# Editing a nanobody against an asparagus replication factor-A domain protein

The target is the replication factor-A protein 1 N-terminal domain-containing protein from *Asparagus officinalis*.

Target sequence: MSFDVVGIVITVKSIFSNPTSKRRKVIIVNKEFDQLLVTLRGDLAEIEGASLKILKDTKPVVALLSVIGRNYLGEFQLSTKSSTLVLMNPEIP

Starting nanobody, numbered sequentially rather than by an antibody scheme: QVQLVESGGGLVQAGGSLRLSCTASGYKGDFQLKAWYRQAPGKERELVAAIDNNRKKGYADSVKGRFTISRDNTKNTVSLQMDSLKPEDTAVYYCNAFNLYVLSSSGNRFWGQGTQVTVSS

Computed backbone of the complex, before any changes:
């Protein structure tokens, strides 16, 4: 099931990287104060994820467009796909 | 079409300074994030510094206290002031920007061609 999410970044984990896989876990807080675990994959993990990590203490707002949600071990988790867009500090009315 | 052009690279002795500049064209609005990356021979590309559209800044630990990122939105530029340079800073430096309103085949990311920085001991 595909979702668009907006929230404040509170945690950015170190990247996991090998020749065939790159991923990075991020925790965001939405306007309802839910903490959402999002796994960034591929270039999003390496590029956008690195920027989020060094900017984390500034509490950046991110919009994640077209992420996949699933329940895993009783927890709802989000993951990016190849079409996912990550937008920093978007101007949302 | 969005184009990023770096300048200011060159050869400098250890302890010296350089100022890199990156100018964007082909889009009149602000980018949400601008950053500098670097890549040394045989190493992976690494993020050096980033500045968001609220002028909040972040730095890699290896450059904190020595490098300063800044942006001038009226000239659509981002700069990297590099002080107290070390041989370990030798790399090709790349400008990177994100643009919400212009998408390419690489998504909303744009890269410059790079500028060489060489720090001699």
């Amino acid at each position: 099931m595909s979702f668009d999410v907006v929230g404040i970044v509170i945690t950015v984990k170190s990247i996991f990287s090998n020749p065939t896989s790159k991923r990075r876990k991020v925790i965001i807080v939405n306007k309802e104060f839910d903490q959402l675990l999002v796994t960034l994959r591929g270039d999003l993990a390496e590029i956008e994820g690195a920027s989020l990590k060094i900017l984390k203490d500034t509490k950046p707002v991110v919009a994640l467009l077209s992420v996949i949600g699933r329940n895993y071990l009783g927890e709802f988790q989000l993951s990016t796909k190849s079409s996912t867009l990550v937008l920093m500090n978007p101007e949302i009315p | 079409q969005v184009q990023l052009v770096e300048s200011g690279g060159g050869l400098v002795q250890a302890g010296g300074s350089l100022r890199l500049s990156c100018t964007a064209s082909g889009y009149k609005g602000d980018f949400q994030l601008k950053a500098w990356y670097r890549q040394a021979p045989g190493k992976e590309r690494e993020l050096v510094a980033a500045i968001d559209n609220n002028r909040k800044k972040g730095y890699a630990d290896s450059v904190k206290g020595r490098f300063t990122i800044s942006r001038d939105n009226t000239k659509n530029t981002v700069s990297l002031q590099m002080d107290s340079l070390k041989p370990e800073d030798t790399a090709v430096y790349y400008c990177n920007a994100f643009n919400l309103y212009v998408l390419s085949s690489s998504g909303n990311r744009f890269w410059g061609q790079g500028t060489q920085v060489t720090v001699s001991s």

Every structure here is a computed model of the complex, and every binding outcome is a prediction from such models, not a measurement.

## Step 1: G58D+F98Y

The G58D+F98Y variant's predicted grip on the target is looser than that of the starting design, our incumbent. In CDR3, F98 rests against target I47 and E48, while G58 in CDR2 grazes target I54 and L55. The variant has no reliable pose, but a new hydroxyl and a new charge may both be costly beside such greasy residues. Neither edit is kept.

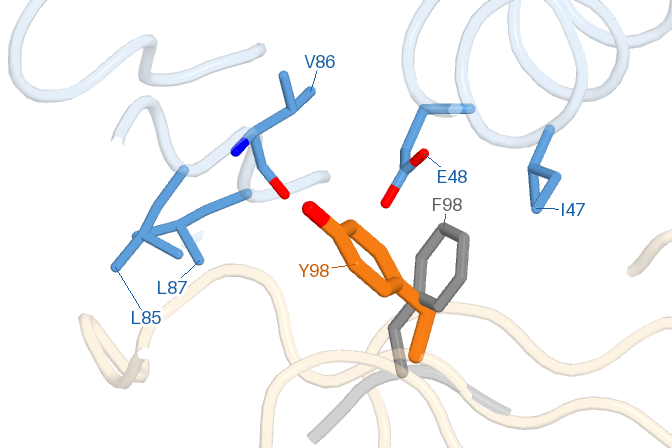
F98Y on the earlier design's pose near target I47 and E48, with the old side chain gray, the new one orange and target residues blue. Here and below, any dashes link polar atoms that lie close in one sampled model; the text goes by what most predictions agree on, which may be fewer bonds.

## Step 2: N53H+R109A

Modelling places N53H+R109A below the incumbent, which stays. N53 in CDR2 hydrogen-bonds to the backbone of target N89. R109 in CDR3 lies against target D43, I47 and E48, forming a salt bridge with the last. The new contacts are uncertain, but alanine cannot make that bridge, and histidine may not reproduce asparagine's bonding geometry.

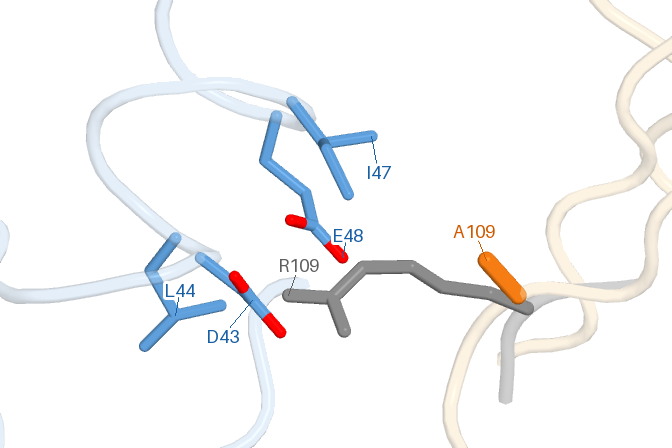
R109A on the earlier pose, with target D43, I47 and E48.

## Step 3: K56E+L100R

For this binder, K56E+L100R is predicted to hinder binding, and both edits are dropped. K56 in CDR2 leans on target T58, and L100 in CDR3 meets target L87. The variant cannot be placed with confidence. Putting a charge into a leucine-to-leucine contact is a plausible cost, though the charge reversal at 56 could also matter.

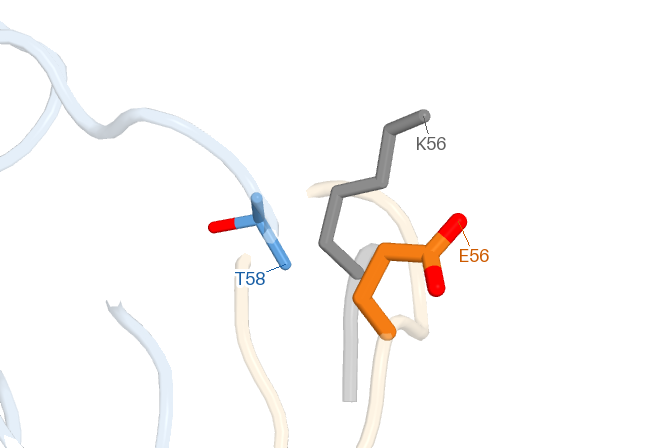
K56E beside target T58.

## Step 4: L33M+R109F

The computed consequence of L33M+R109F is greatly weakened binding, so the incumbent stands. L33 in CDR1 touches target M88, and methionine offers a longer, more flexible chain there. Phenylalanine at 109 could in principle cover target I47, but it cannot pair with the charge of target E48. No dependable pose emerges to show which change matters more.

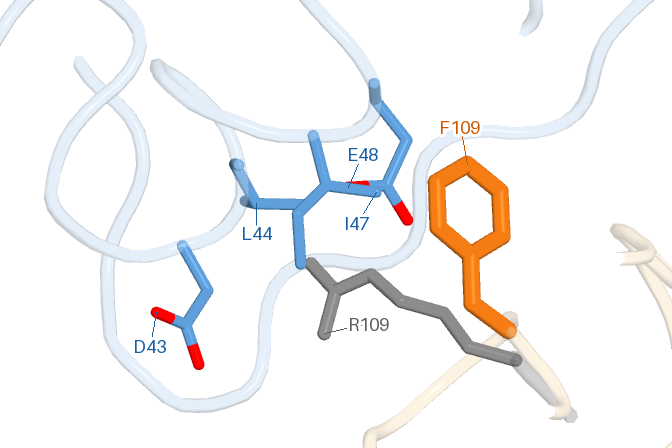
R109F on the earlier pose, with target D43, I47 and E48.

## Step 5: A50R+K56R

As for A50R+K56R, the binder is expected to end up binding far worse, and the pair is discarded. The binder's A50, in CDR2, fits its methyl group against target I54 and L55. Arginine is probably too large and polar for that spot, although the variant's placement is unresolved. K56R, beside target T58, keeps its charge and looks the milder change.

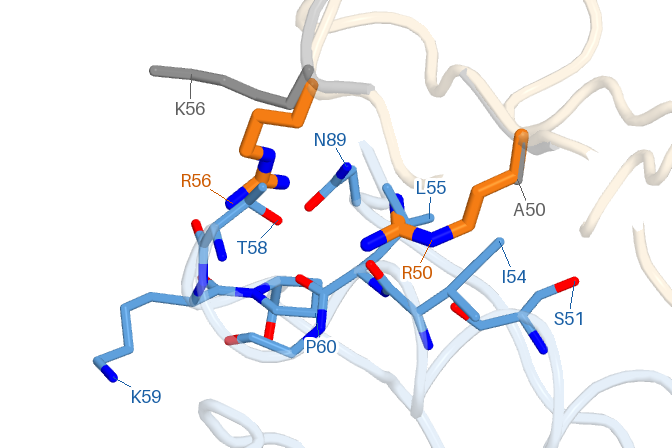
A50R+K56R on the earlier pose, with target I54, L55 and T58.

## Step 6: N108L+R109D

The N108L+R109D variant's modelled hold on the target is looser than before, so it is set aside. N108 in CDR3 only brushes target E48 and V86. Next door, aspartate replaces the salt-bridging arginine with a negative charge near target D43 and E48. Repulsion is a reasonable guess, with no trustworthy pose to confirm it.

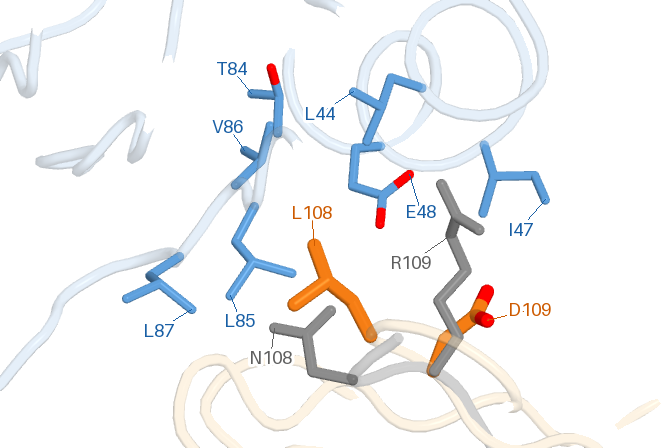
N108L+R109D on the earlier pose, with target I47, E48 and V86.

## Step 7: N108M+R109H

Prediction puts N108M+R109H below the incumbent, and neither edit is retained. The new contacts are again unclear. Histidine is shorter than arginine and mostly uncharged at neutral pH, making it a poor partner for target E48. Four replacements for R109 have now fared badly, which suggests that the arginine matters, though each comes with a second edit.

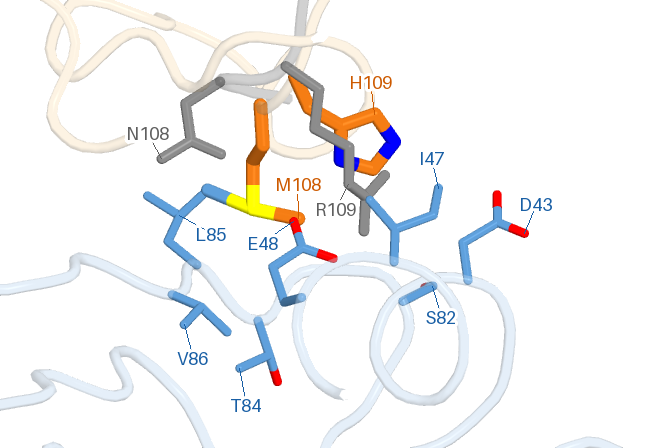
N108M+R109H with target D43, I47, E48 and V86.

## Step 8: G58N+N108S

For this binder, G58N+N108S is expected to hinder binding severely, leaving the incumbent in place. Both original residues make only glancing contact, and the variant has no convincing pose, so contacts do not explain the size of the loss. Perhaps position 58 has little room beside target I54 and L55, or needs glycine's backbone freedom.

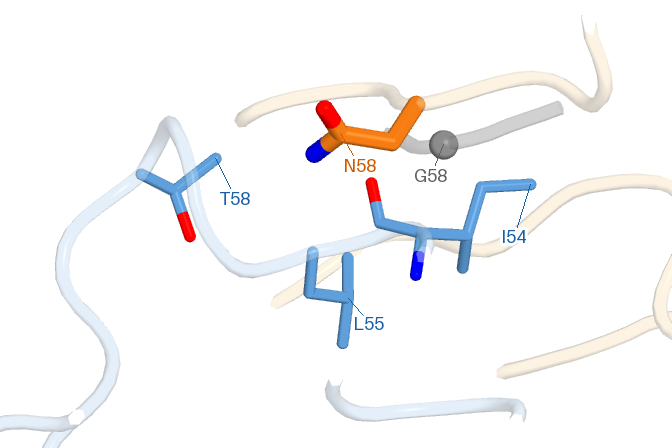
G58N with target I54, L55 and T58.

## Step 9: L33V+L100V

The predicted consequence of L33V+L100V is greatly strengthened binding, and this variant becomes the incumbent. V33 keeps the contact with target M88, while V100 touches target L85 as well as L87.

The interface also shifts elsewhere. Binder N53 moves its hydrogen bond from the backbone of target N89 to that of M88, and binder N54 settles against target N89. Binder F98 gains target S51 as framework L47 loses it. Shorter side chains that remain hydrophobic may let the loops seat better, but the credit belongs to the pair.

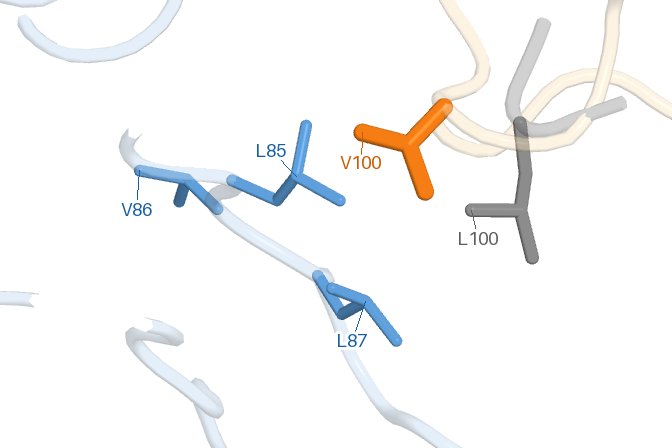
L100V with target L85, V86 and L87, the earlier binder overlaid on the variant's pose.

## Step 10: G58Y+F98K

With G58Y+F98K, the binder ends up with far worse predicted binding, and the pair is rejected. In the incumbent, F98 spans target I47, E48 and S51. Lysine might pair with the glutamate, but it gives up the ring's broad surface, while tyrosine adds bulk near target I54 and L55. Either could explain why no reliable pose appears.

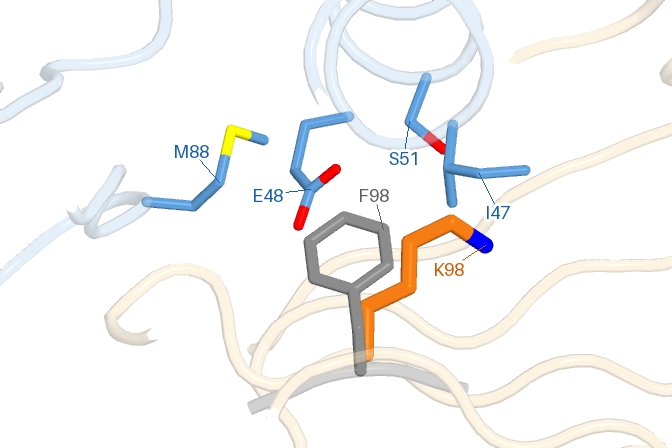
F98K on the earlier pose, with target I47, E48, S51 and M88.

## Step 11: D52S+G107R

The D52S+G107R variant's computed grip is tighter than before, making it the new incumbent. G107 in CDR3 has no lasting target contact. Arginine there lies along target L44 and L85 and hydrogen-bonds to the backbone of target S82 and T84, a role that suits its hydrocarbon stem and donor-rich tip.

In CDR2, S52 gives up aspartate's hydrogen bond to target N89 and only skims target L55 and N89. Meanwhile, Q32 in CDR1 gains hydrogen bonds to the backbone of target V86 and M88 and contact with target L87, which binder V100 loses. The arginine looks the likelier contributor, though neither edit is tested alone.

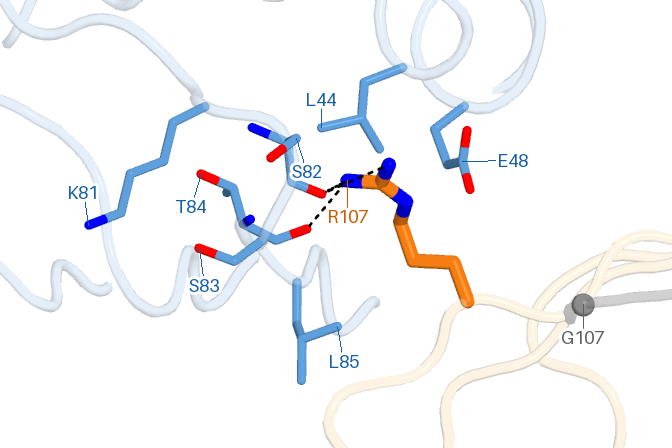
G107R with target L44, S82, T84 and L85, the earlier binder overlaid on the variant's pose.

## Step 12: N99D+S104R

Modelling places N99D+S104R about level with the incumbent, and the edits are not carried forward. Neither CDR3 position has a consistent target contact before or after, which probably explains why two new charges make so little difference.

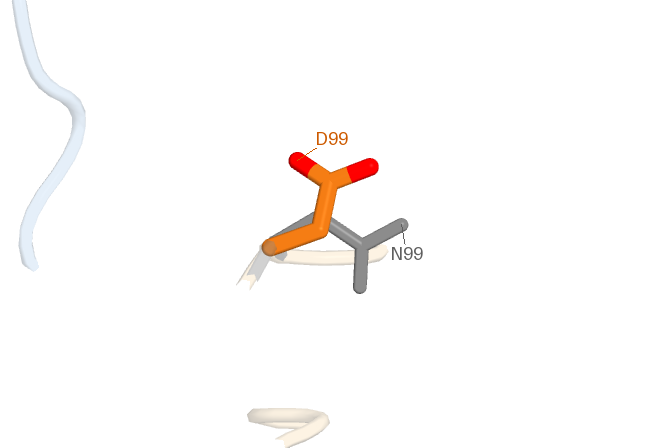
N99D, with no target residue close enough to draw.

## Step 13: S52D+S105Y

For this binder, S52D+S105Y is predicted to be roughly binding-neutral, so the incumbent stays. S105 in CDR3 hardly reaches target L85, whereas tyrosine rests on target S83 and L85 and hydrogen-bonds to the backbone of target L65 and S83. Binder V100 also regains target L87. D52 recovers its hydrogen bond to target N89, but binder N54 loses its own to that residue, so the two may simply trade roles.

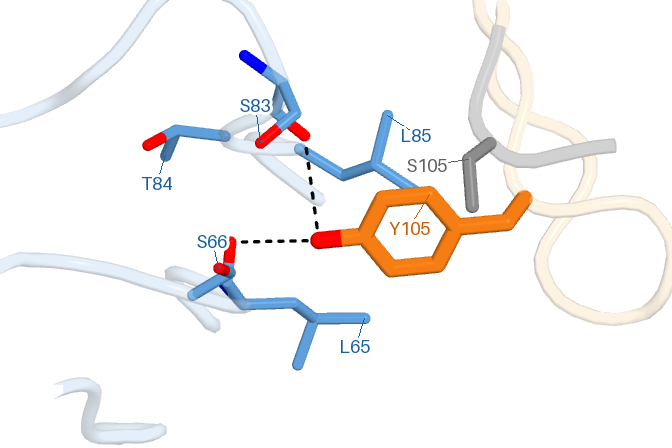
S105Y with target L65, S83 and L85.

## Step 14: K56R+S105Y

The expected consequence of K56R+S105Y is largely preserved binding, and the incumbent is unchanged. R56 touches target T58 just as lysine does. Y105 makes the same contacts as in step 13, and binder V100 again reaches target L87. With two different partners, then, the tyrosine adds contacts without a clear benefit. The cost of stripping water from polar groups may offset the new bonds.

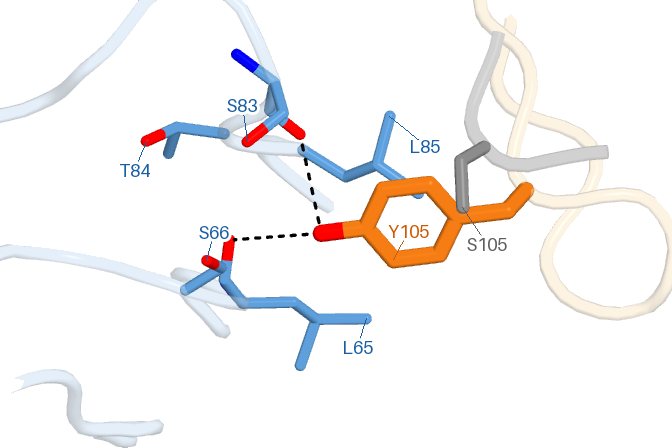
S105Y with target L65, S66, S83, T84 and L85.

## Step 15: N53I+F98N

As for N53I+F98N, the binder is predicted to bind far worse, and both edits are dropped. N53 hydrogen-bonds to target N89 and the backbone of target M88; isoleucine's side chain cannot, and it loses steady contact. F98 covers target I47, E48, S51 and M88, while the smaller, polar asparagine only grazes E48 and M88.

Binder Q32 also loses its hold on target V86 through M88, suggesting that the disruption spreads. Added contact between binder R109 and target E48 does not make up for it.

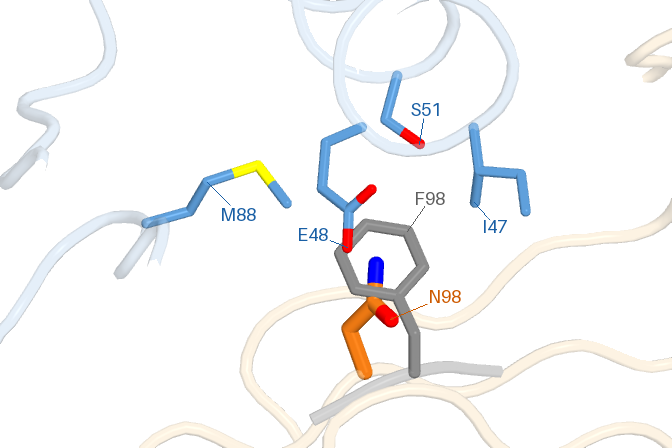
F98N with target I47, E48, S51 and M88.

## Step 16: V100L+S106T

The V100L+S106T variant's predicted grip is far looser, so it is discarded. Leucine at 100 touches target L87 in addition to L85, but binder V102 loses its contact with L87. T106 lacks serine's faint touch on target L85. These small changes do not readily explain so large a drop. The result fits step 9 in suggesting a preference for valine at 100, without isolating it.

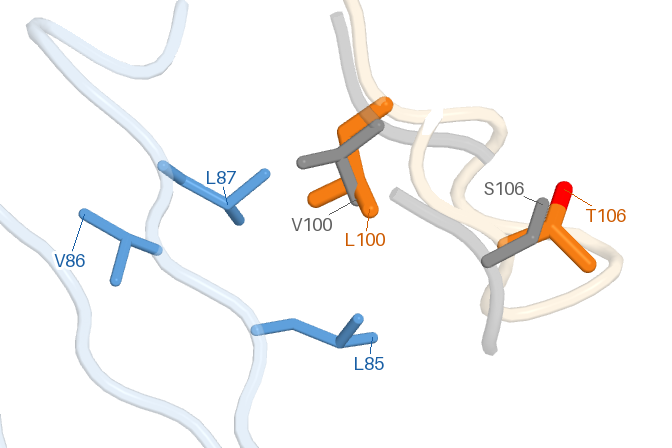
V100L+S106T with target L85, V86 and L87.

## Step 17: S52G+G58L

Prediction puts S52G+G58L far below the incumbent, which stays. S52 lightly touches target L55 and N89, and G58 skims target I54 and L55; the variant's contacts are unresolved. Glycine at 52 may loosen CDR2. At 58, charged, polar, aromatic and now aliphatic replacements all appear in losing pairs, pointing to a constraint on space or backbone shape.

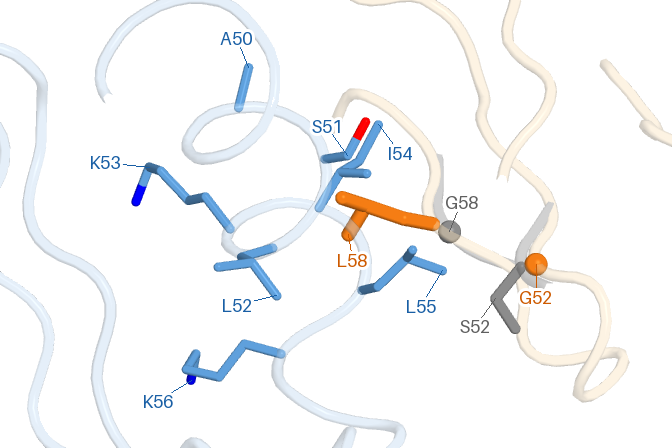
S52G+G58L on the earlier pose, with target S51, I54 and L55.

## Step 18: N53T+K57N

For this binder, N53T+K57N is computed to hinder binding greatly, and it is not adopted. K57 in CDR2 has only marginal contact with target L55 and T58. The variant lacks a dependable pose, but threonine may be too short to reproduce N53's hydrogen bonds to target M88 and N89. That would fit the losses accompanying histidine and isoleucine here.

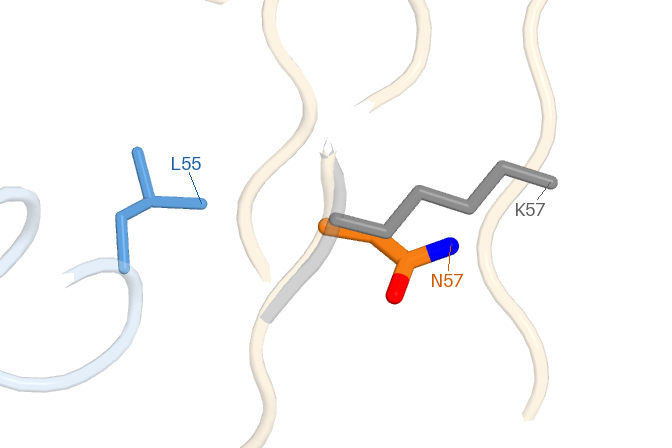
K57N beside target L55.

## The final design

The best design is the incumbent from step 11, carrying L33V+D52S+L100V+G107R. Its predicted binding is far better than the starting nanobody's, and its interface is modelled with confidence.

Final sequence: QVQLVESGGGLVQAGGSLRLSCTASGYKGDFQVKAWYRQAPGKERELVAAISNNRKKGYADSVKGRFTISRDNTKNTVSLQMDSLKPEDTAVYYCNAFNVYVLSSSRNRFWGQGTQVTVSS

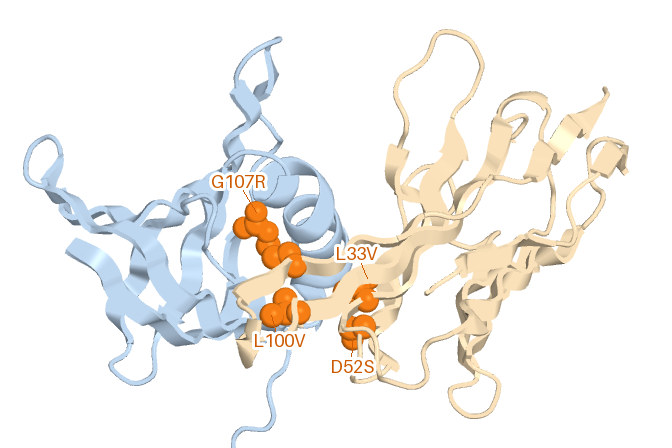
The final complex, with the target pale blue, the binder pale orange and side chains that differ from the start as orange spheres.

## What this target wants from a binder

Because the edits come in pairs, preferences at single positions are inferences. Along the target's helical stretch from D43 to T58, the predictions favor positive charge opposite the acids and nonpolar surface opposite I47 and I54. Binder R109 forms salt bridges with target D43 and E48, and framework R45 with target E46. The binder's aromatic F98 and W111 cover target I47, while its L47 and small A50 meet target I54. Either lysine or arginine at 56 appears to suit target T58.

Along the target's L85 to M88 strand and its flanking loops, the predictions favor compact hydrophobic residues alongside hydrogen-bonding ones. Binder valines 33, 100 and 102 supply the packing, Q32 and N53 bond to the strand's backbone, and N53 and N54 engage target N89. A long arginine at 107 reaches the backbone of target S82 and T84.

The predictions disfavor variants that replace binder N53, F98 or R109, add a side chain at 58, or put arginine at 50 or 100. Extra contacts from a tyrosine at 105 bring no clear gain. What they favor is keeping the charge pairs and aromatic cover on the helical stretch while fitting the loops closely to the strand.